Side-chain changes in a minibinder against an anti-sigma factor antagonist

Our target is an anti-sigma factor antagonist from Chlamydiota.

Here is the target sequence: MGVGLRIELEEVEQRVILRIDGRIDAASAPILDRKINSLIDEQHTHLILDFTRTDYLSSAGMRVLLSAIKKLKPQKGGVVLFGASEEVLEVIRMAGFDKIFRIYSSEKEALQHQSPSK

And here is the starting binder: SDRSTQIPLDTLLESLQELKRLIEASGGKRKRELKRKFNQLLAIFKAIGSEAEEHDPPAAKKYKRDKKIVKPLQ

This is the structural model for those sequences.
């Protein structure tokens, strides 16, 4: 089903990056949720989300991110993102999510602060 | 180690209250833009609050109290 969201997984320097293209809204958020849960089931504890091409982040998307963070916390893992637009960052900051996951400006910075994937 | 994931309801509440204040002080196109942001953030507040009600009793109590403070726009 085409819902305006594509997610590609890429390994860079032994880290897995979720490259997100499109809108994360009520219709597409389950796609992100399923991909994240698949990676958690494969024992990836540190998820890097590339928001460079992310056009929109809805309340449903925020719920998916919160769920992922809660699942990864017992494993000393977490979620980080990079490349978000100023519009998306404004929503994240106003919601206070910048206090529960790390936000980087670039892929390089995100990779410097994350452990290699399994 | 076990770090608790904090539900950011305080930040959400503060942002909603500030947007409401700005909306009251604005007009025209600016007011419509601010109302759109308020509604977007309110949807996030409700989604986070609903999650807390099932999984985080302290945050759920706070959400129920804070929800009374934040009303939908007219």

Every structure and every outcome we discuss is a computed prediction, and none is measured in an assay.

We begin in the binder's second helix, where changing Ile44 to Lys makes predicted binding much weaker. The isoleucine rests against the target's Ser59 and Met62, and with lysine there the binder can no longer be placed on the target reliably. The likely trouble is that a charged group lands in a largely nonpolar contact, where it gives up water and gets little in return. The starting design remains the running best.

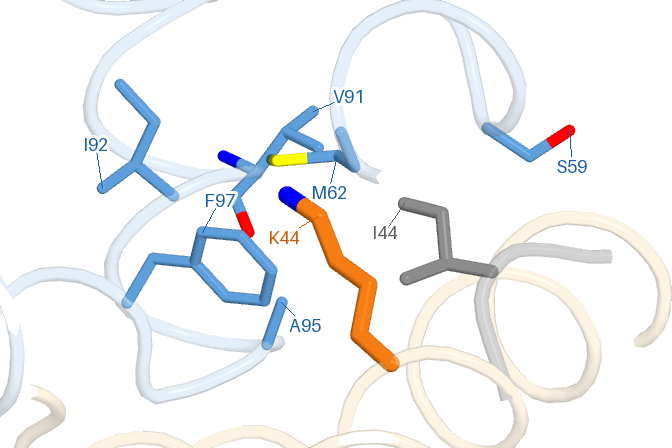
Ile44 to Lys, laid onto the earlier design's pose, with the old side chain in gray, the new one in orange, and target residues including Ser59, Met62 and Phe97 in blue. Dashes in these pictures mark polar contacts in a single prediction; the discussion ignores those that don't recur across predictions.

Now take Leu12 to His, in the binder's first helix. The thing to know about this change is that it weakens the predicted interaction. Leucine lies against the target's Ala95, while the histidine variant has no dependable bound arrangement. Alanine offers just a methyl group, and a flat, polar ring is probably a poorer fit for it than leucine. We keep Leu12.

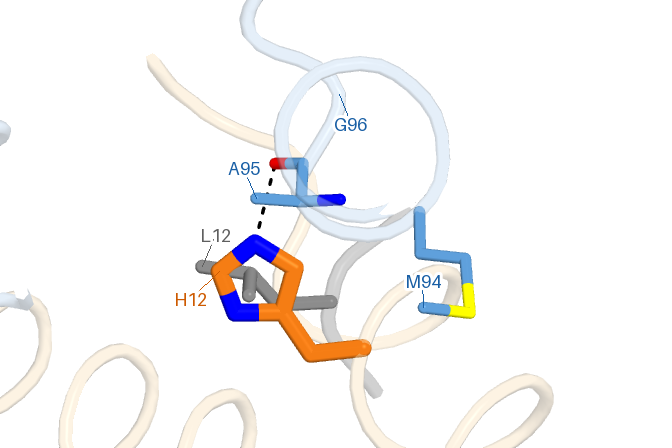
Leu12 to His, beside the target's Met94, Ala95 and Gly96.

When introduced into the binder's second helix, Ser50 to Gly improves predicted binding. The serine has no consistent contact with the target, but the glycine backbone forms a hydrogen bond to the target's Arg63. On either side, the binder's Ala47 comes to rest on the target's Ser59, and the binder's Glu54 gains a salt bridge to that same arginine. Glycine has no side chain to contribute, so the benefit may come from a small adjustment in how the helix sits. This variant becomes the running best.

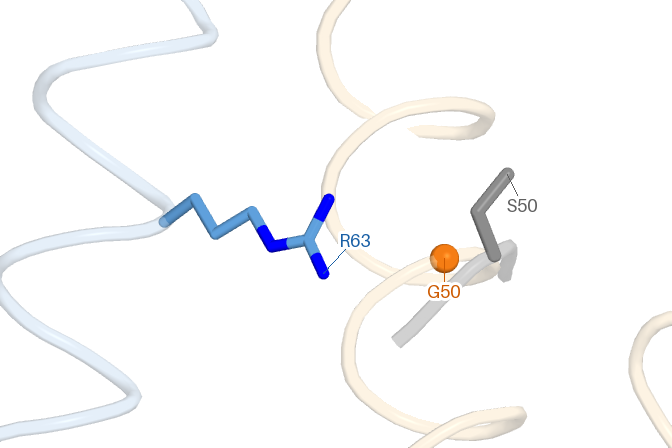
Ser50 to Gly, with the target's Arg63.

For the binder in complex with the target, Ile7 to Phe is a change that sharply reduces predicted affinity. This first-helix isoleucine only grazes the target's Leu66, and phenylalanine finds no lasting contact at all. Meanwhile the binder's Thr11 comes off the target's Ala95, and the binder's Glu54 loses its salt bridge to the target's Arg63. Perhaps the larger ring disturbs the seating of the binder, since the effects reach well beyond its own position. We leave it behind.

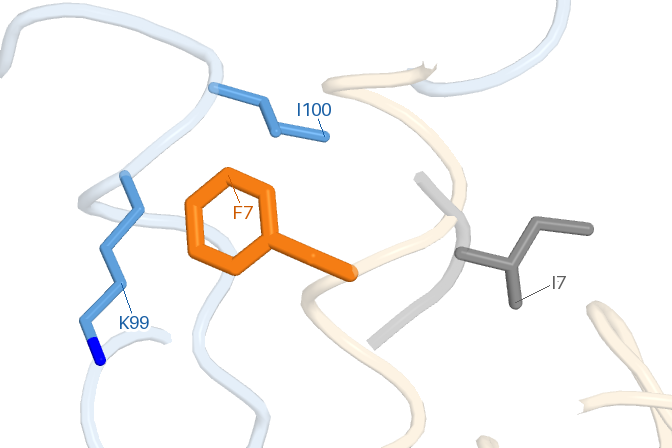
Ile7 to Phe, with the old binder laid onto the new pose and the target's Lys99 and Ile100 drawn.

At the same binder position, Ile7 to Arg makes predicted binding weaker. Arginine also fails to engage the target. The binder's Thr5 picks up the target's Leu66, but the binder's Thr11 loses its hydrogen bond to the target's Lys99, and salt bridges from the binder's Glu51 and Glu54 to the target's Lys70 and Arg63 disappear. With both an aromatic and a charged replacement doing poorly, we can infer that isoleucine helps position the binder despite its light contact. Ile7 stays.

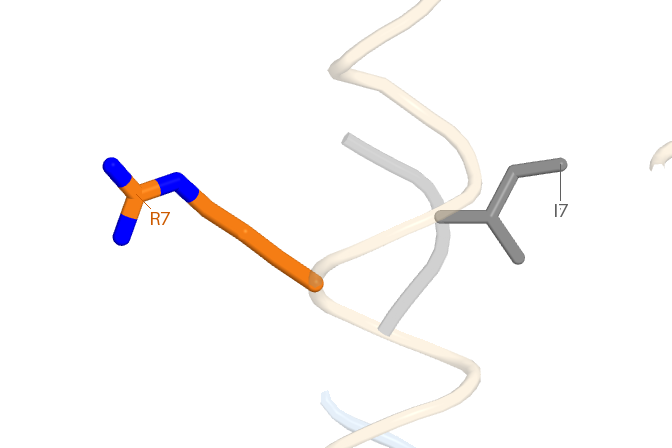
Ile7 to Arg, with the old binder laid onto the new pose and no target residue near enough to draw.

Back on the binder's second helix, the thing to know about Ile48 to Tyr is that it greatly weakens the modelled interaction. Isoleucine nestles against the target's Leu66 and Phe97, both hydrophobic, whereas tyrosine holds on to neither. Other contacts rearrange: the binder's Ile44 reaches the target's Phe97, and its Gln40 hydrogen bonds to the target backbone at Leu57, but the binder's Pro8, Thr11 and Ala47 all lose some packing. A long ring with a polar tip seems to fit this spot badly, and the running best is unchanged.

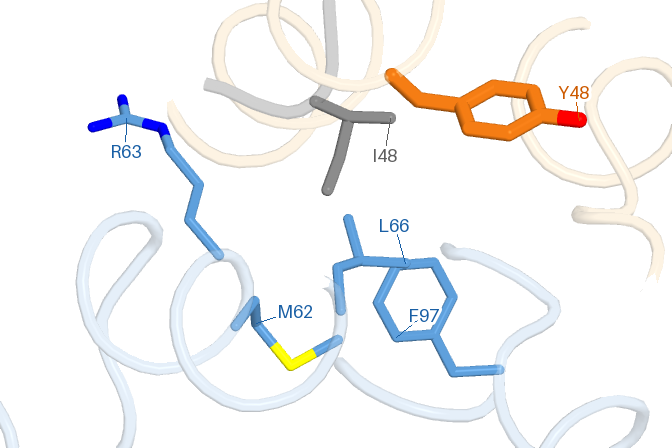
Ile48 to Tyr, near the target's Met62, Arg63, Leu66 and Phe97.

When introduced together into the binder's first helix, Ser4 to Arg and Ile7 to Asn severely impair predicted binding. Ser4 only brushes the target's Lys73, while the arginine lies along the target's Lys99 and hydrogen bonds to its backbone. The asparagine gives up isoleucine's light touch on the target's Leu66. The whole binder shifts, so that its Pro8 trades the target's Gly96 for Leu66, and its Thr11 loses both the packing on the target's Ala95 and the hydrogen bond to Lys99. The result agrees with the other losses of Ile7, though we cannot divide the blame between the two changes. Neither is kept.

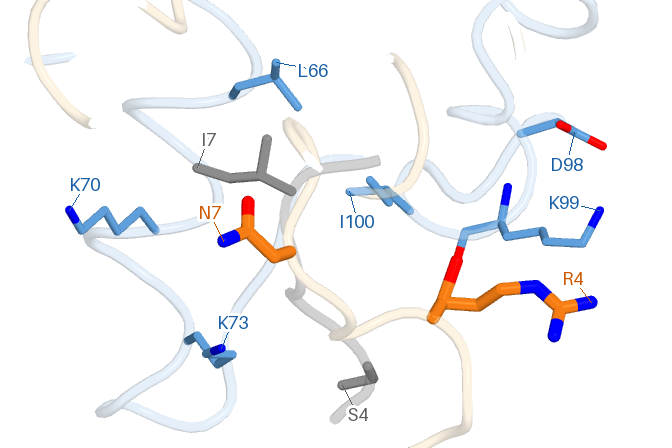
Ser4 to Arg and Ile7 to Asn, with target residues including Leu66, Lys73 and Lys99.

Next we pair Glu18 to Lys, in the binder's first helix, with Ile44 to Val, in its second. For the modelled complex, this is an affinity-enhancing variant. Position 18 makes no persistent target contact with either side chain, and valine meets the target's Ser59 and Met62 just as isoleucine does. The contacts therefore don't explain the gain, and neither change can claim it alone. We do see that a smaller nonpolar side chain can serve at position 44. Both changes enter the running best.

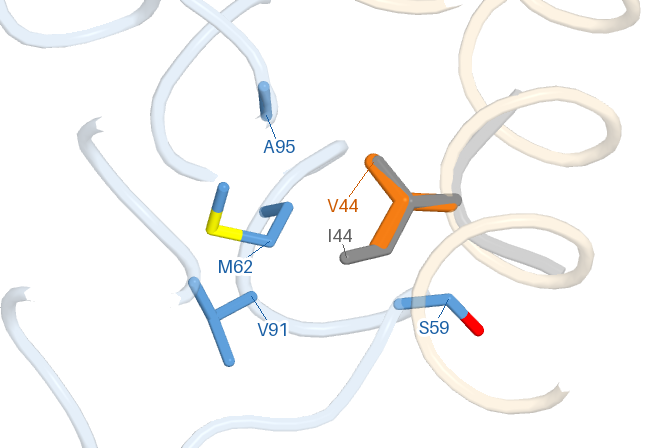
Ile44 to Val, with the target's Ser59, Met62, Val91 and Ala95.

Changing the binder's Leu12 to Phe makes predicted binding much weaker. The ring keeps leucine's contact with the target's Ala95 and adds Phe97, and the binder's Arg3 and Gln40 gain contacts too. But the binder's Thr11 leaves the target's Ala95, its Glu51 leaves the target's Leu66, and its Glu54 salt bridge breaks. Phenylalanine is thoroughly hydrophobic, so alongside the histidine result this suggests a problem with the bulk or shape of a ring. A side chain can touch more of the target while the whole interface fits less well. Leucine stays.

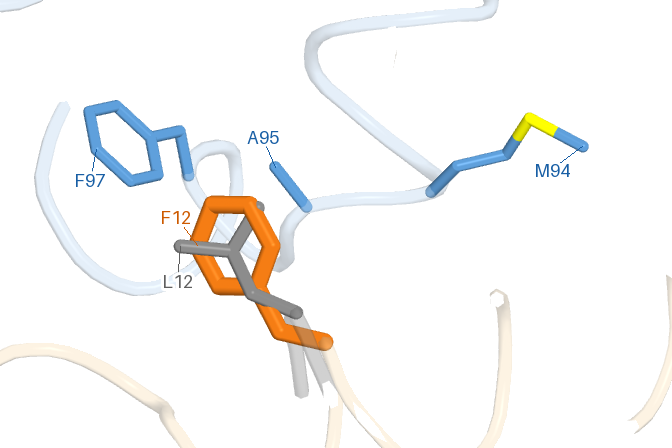
Leu12 to Phe, beside the target's Met94, Ala95 and Phe97.

What we need to know about Glu51 to Gln, in the binder's second helix, is that it greatly weakens the predicted interaction. Glutamate lies against the target's Arg63 and Leu66 and forms a salt bridge with the arginine. Glutamine, similar in size but uncharged, retains only the packing against Arg63. The binder's Ile7, Thr11 and Glu54 lose contacts as well. A reasonable reading is that glutamine surrenders both the charge pairing and some packing, and supplies nothing in their place. The change is dropped.

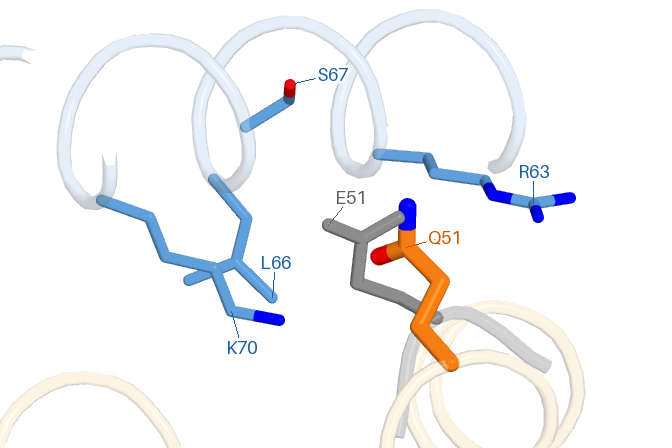
Glu51 to Gln, with the target's Arg63, Leu66, Ser67 and Lys70.

When both are introduced into this binder, Leu12 to Tyr and Ala47 to Ser badly impair predicted binding. In the running best, the leucine meets the target's Ala95 from the first helix, and the alanine meets the target's Ser59 from the second. The variant yields no trustworthy complex to inspect. Another ring at position 12 is a natural suspect, although the added hydroxyl at 47 may also contribute. We carry neither forward.

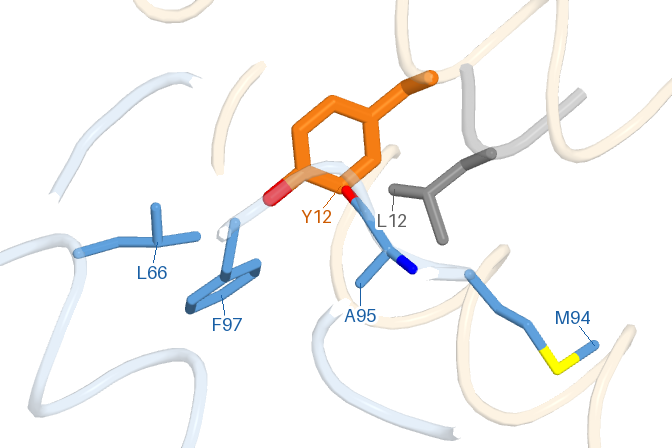
Leu12 to Tyr, with the target's Leu66, Met94, Ala95 and Phe97.

For the binder in its complex, Ile48 to Ala is a change computed to reduce affinity by a large margin. The isoleucine's contacts with the target's Leu66 and Phe97 give way to a binder whose placement is uncertain. Cutting the side chain back to a methyl presumably leaves that hydrophobic surface poorly covered. Taken with tyrosine, this suggests that a residue here can be too small as well as too large. We retain Ile48.

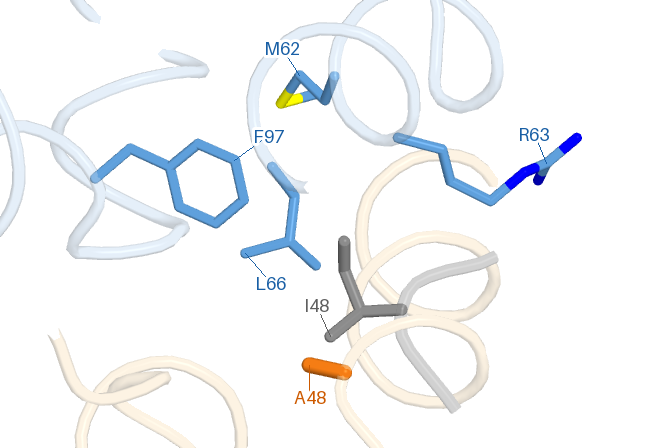
Ile48 to Ala, near the target's Met62, Arg63, Leu66 and Phe97.

Combining Thr5 to Tyr with Ile48 to Trp in the binder makes predicted binding far weaker. Beforehand, the first-helix threonine leans on the target's Lys73, and the isoleucine covers the target's Leu66 and Phe97. Afterwards, no convincing bound arrangement emerges. Tryptophan may well crowd position 48, in keeping with the apparent size preference there, but its effect is not separated from that of the change at position 5. The running best stands.

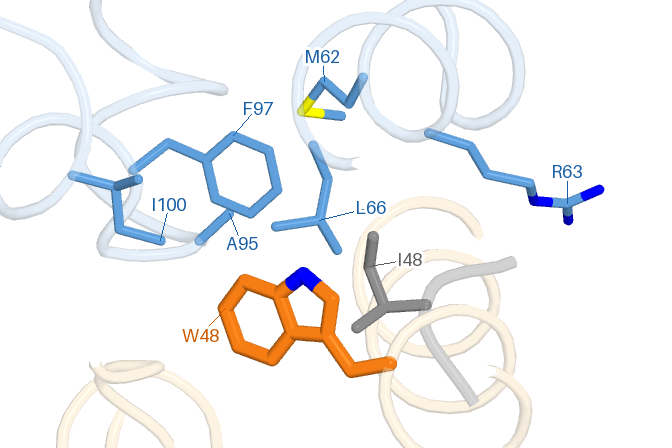
Ile48 to Trp, with target residues including Met62, Leu66, Phe97 and Ile100.

The thing to know about the binder's Glu51 to Tyr is that it greatly strengthens the predicted interaction. Tyrosine gives up the salt bridge, yet keeps the packing against the target's Arg63 and Leu66 and extends it along the target helix to Ser67 and Lys70. That lysine also gains a hydrogen bond involving the backbone at the binder's Thr5, and a contact with the binder's Ile7. An aromatic ring can lie well against the long side chains of arginine and lysine. This broader coverage probably more than repays the lost charge, which glutamine could not do. We have a new running best.

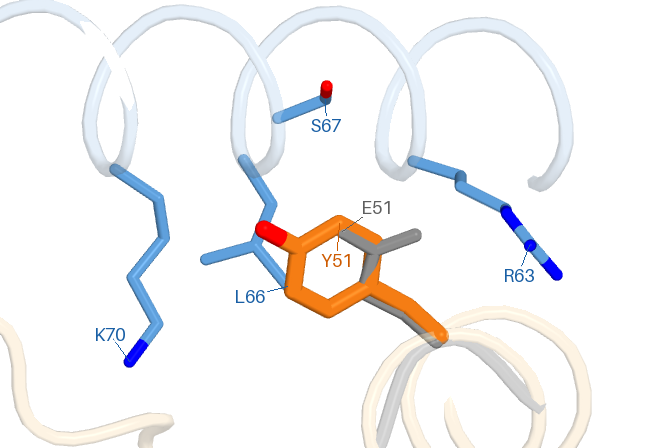
Glu51 to Tyr, with the target's Arg63, Leu66, Ser67 and Lys70.

When introduced into the binder's first helix, Pro8 to Val improves modelled binding. Proline sits against the target's Gly96 and Phe97, while valine sits against Phe97 and Ile100, a more hydrophobic pair. The start of the binder rearranges too: its Asp2 forms salt bridges with the target's Lys70 and Lys73, and its Ser4 hydrogen bonds to the latter. In exchange, the binder's Thr5 loses contacts with the target's Lys70, and its Ile7 leaves the target's Leu66. Better nonpolar packing and release from proline's backbone constraint could both be helping. Val8 joins the running best.

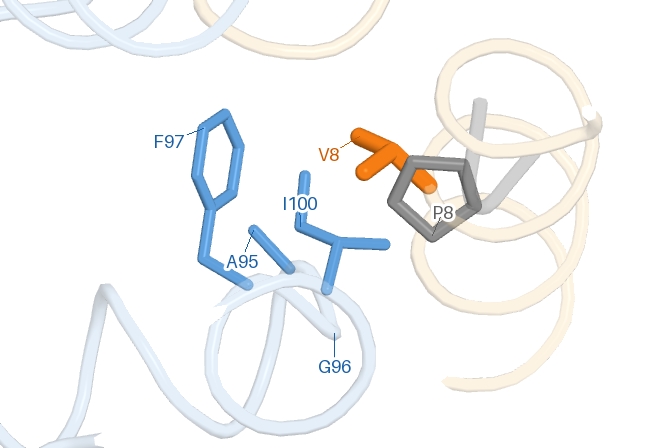
Pro8 to Val, beside the target's Ala95, Gly96, Phe97 and Ile100.

For the binder in complex with the target, Ser15 to Glu together with Leu19 to Val is predicted to be roughly affinity-neutral. Both first-helix positions face the target's Met94. Glutamate keeps the packing but loses serine's hydrogen bond to the methionine backbone, and the shorter valine scarcely reaches the methionine. This part of the interface appears to tolerate some loosening, unless the two changes offset one another. Neither is adopted.

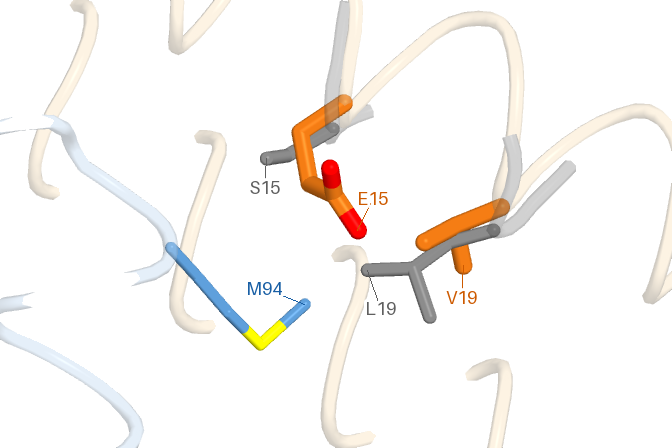
Ser15 to Glu and Leu19 to Val, with the target's Met94.

In the binder's second helix, Glu54 to Arg makes predicted binding about the same. Glutamate forms a salt bridge with the target's Arg63, and the replacement puts two positive charges close together. We might expect a penalty, and the contacts don't explain its absence. Possibly water screens these charges. The result also cautions us against blaming earlier setbacks on the loss of this salt bridge alone. The running best keeps Glu54.

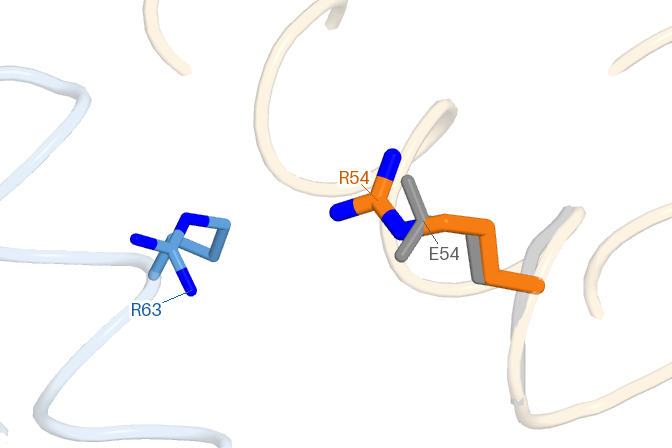
Glu54 to Arg, with the target's Arg63.

The point about the binder's Gly50 to Asp is that it leaves the predicted interaction essentially alone. Glycine by now only skims the target's Arg63, and aspartate does the same, forming no salt bridge despite its opposite charge. So the earlier gain at this position does not seem to mean that only glycine fits. With no improvement, Gly50 stays.

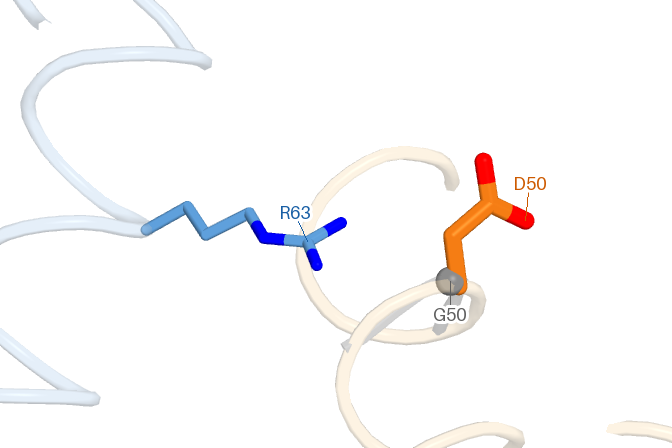
Gly50 to Asp, with the target's Arg63.

When introduced into the binder's second helix, Ala43 to Asp has no appreciable effect on predicted binding. Either side chain makes just a glancing contact with the target's Ser59. This position probably lies at the rim, where a charge can remain in water, unlike its neighbour at 44. The running best keeps its alanine.

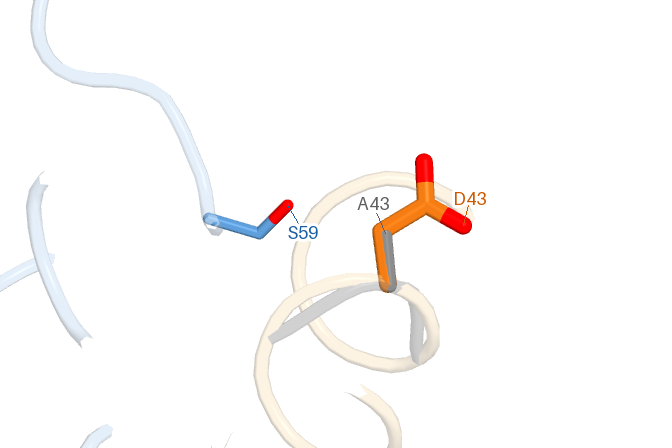
Ala43 to Asp, with the target's Ser59.

That brings us to the best design overall. It carries Pro8 to Val, Glu18 to Lys, Ile44 to Val, Ser50 to Gly and Glu51 to Tyr, and it is predicted to bind far better than the starting binder, with a confidently modelled interface.

Here is its sequence: SDRSTQIVLDTLLESLQKLKRLIEASGGKRKRELKRKFNQLLAVFKAIGGYAEEHDPPAAKKYKRDKKIVKPLQ

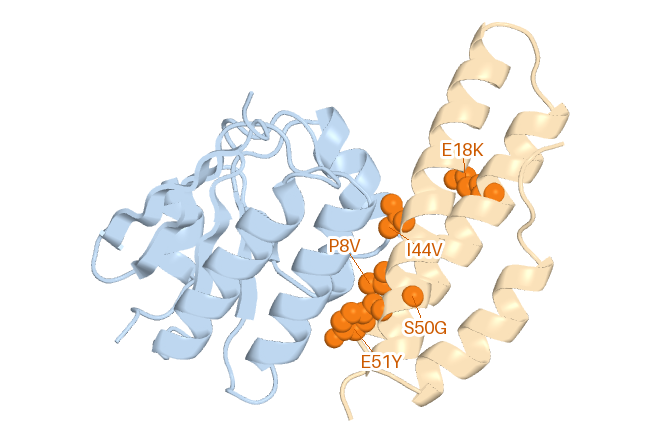
The whole final complex, with the target in pale blue, the binder in pale orange, and the side chains that differ from the start as orange spheres.

So what does this target want from a binder? The predictions favor moderately sized aliphatic side chains over the hydrophobic surface formed by the target's Met62, Leu66, Ala95, Phe97 and Ile100. In the binder, that means valine at 8, leucine at 12, valine or isoleucine at 44, and isoleucine at 48. They also favor keeping the binder's Ile7, which ends up against the target's Lys99 and Ile100. The largest predicted step comes from tyrosine at binder position 51, spanning the target helix from Arg63 to Lys70.

Around that core, the favored design has polar partners: Asp2 for the target's Lys70 and Lys73, Thr11 for the target's Lys99, and Lys37 for the target's Glu90, though no variant tests these directly. Binder positions 43, 50 and 54, and 15 and 19 as a pair, accept the charged or smaller replacements tried with little predicted effect. What the predictions tell us to avoid is lysine at 44, rings at 12, much larger or smaller side chains at 48, aromatic or polar replacements at 7, and giving up the charge at 51 without adding packing in return.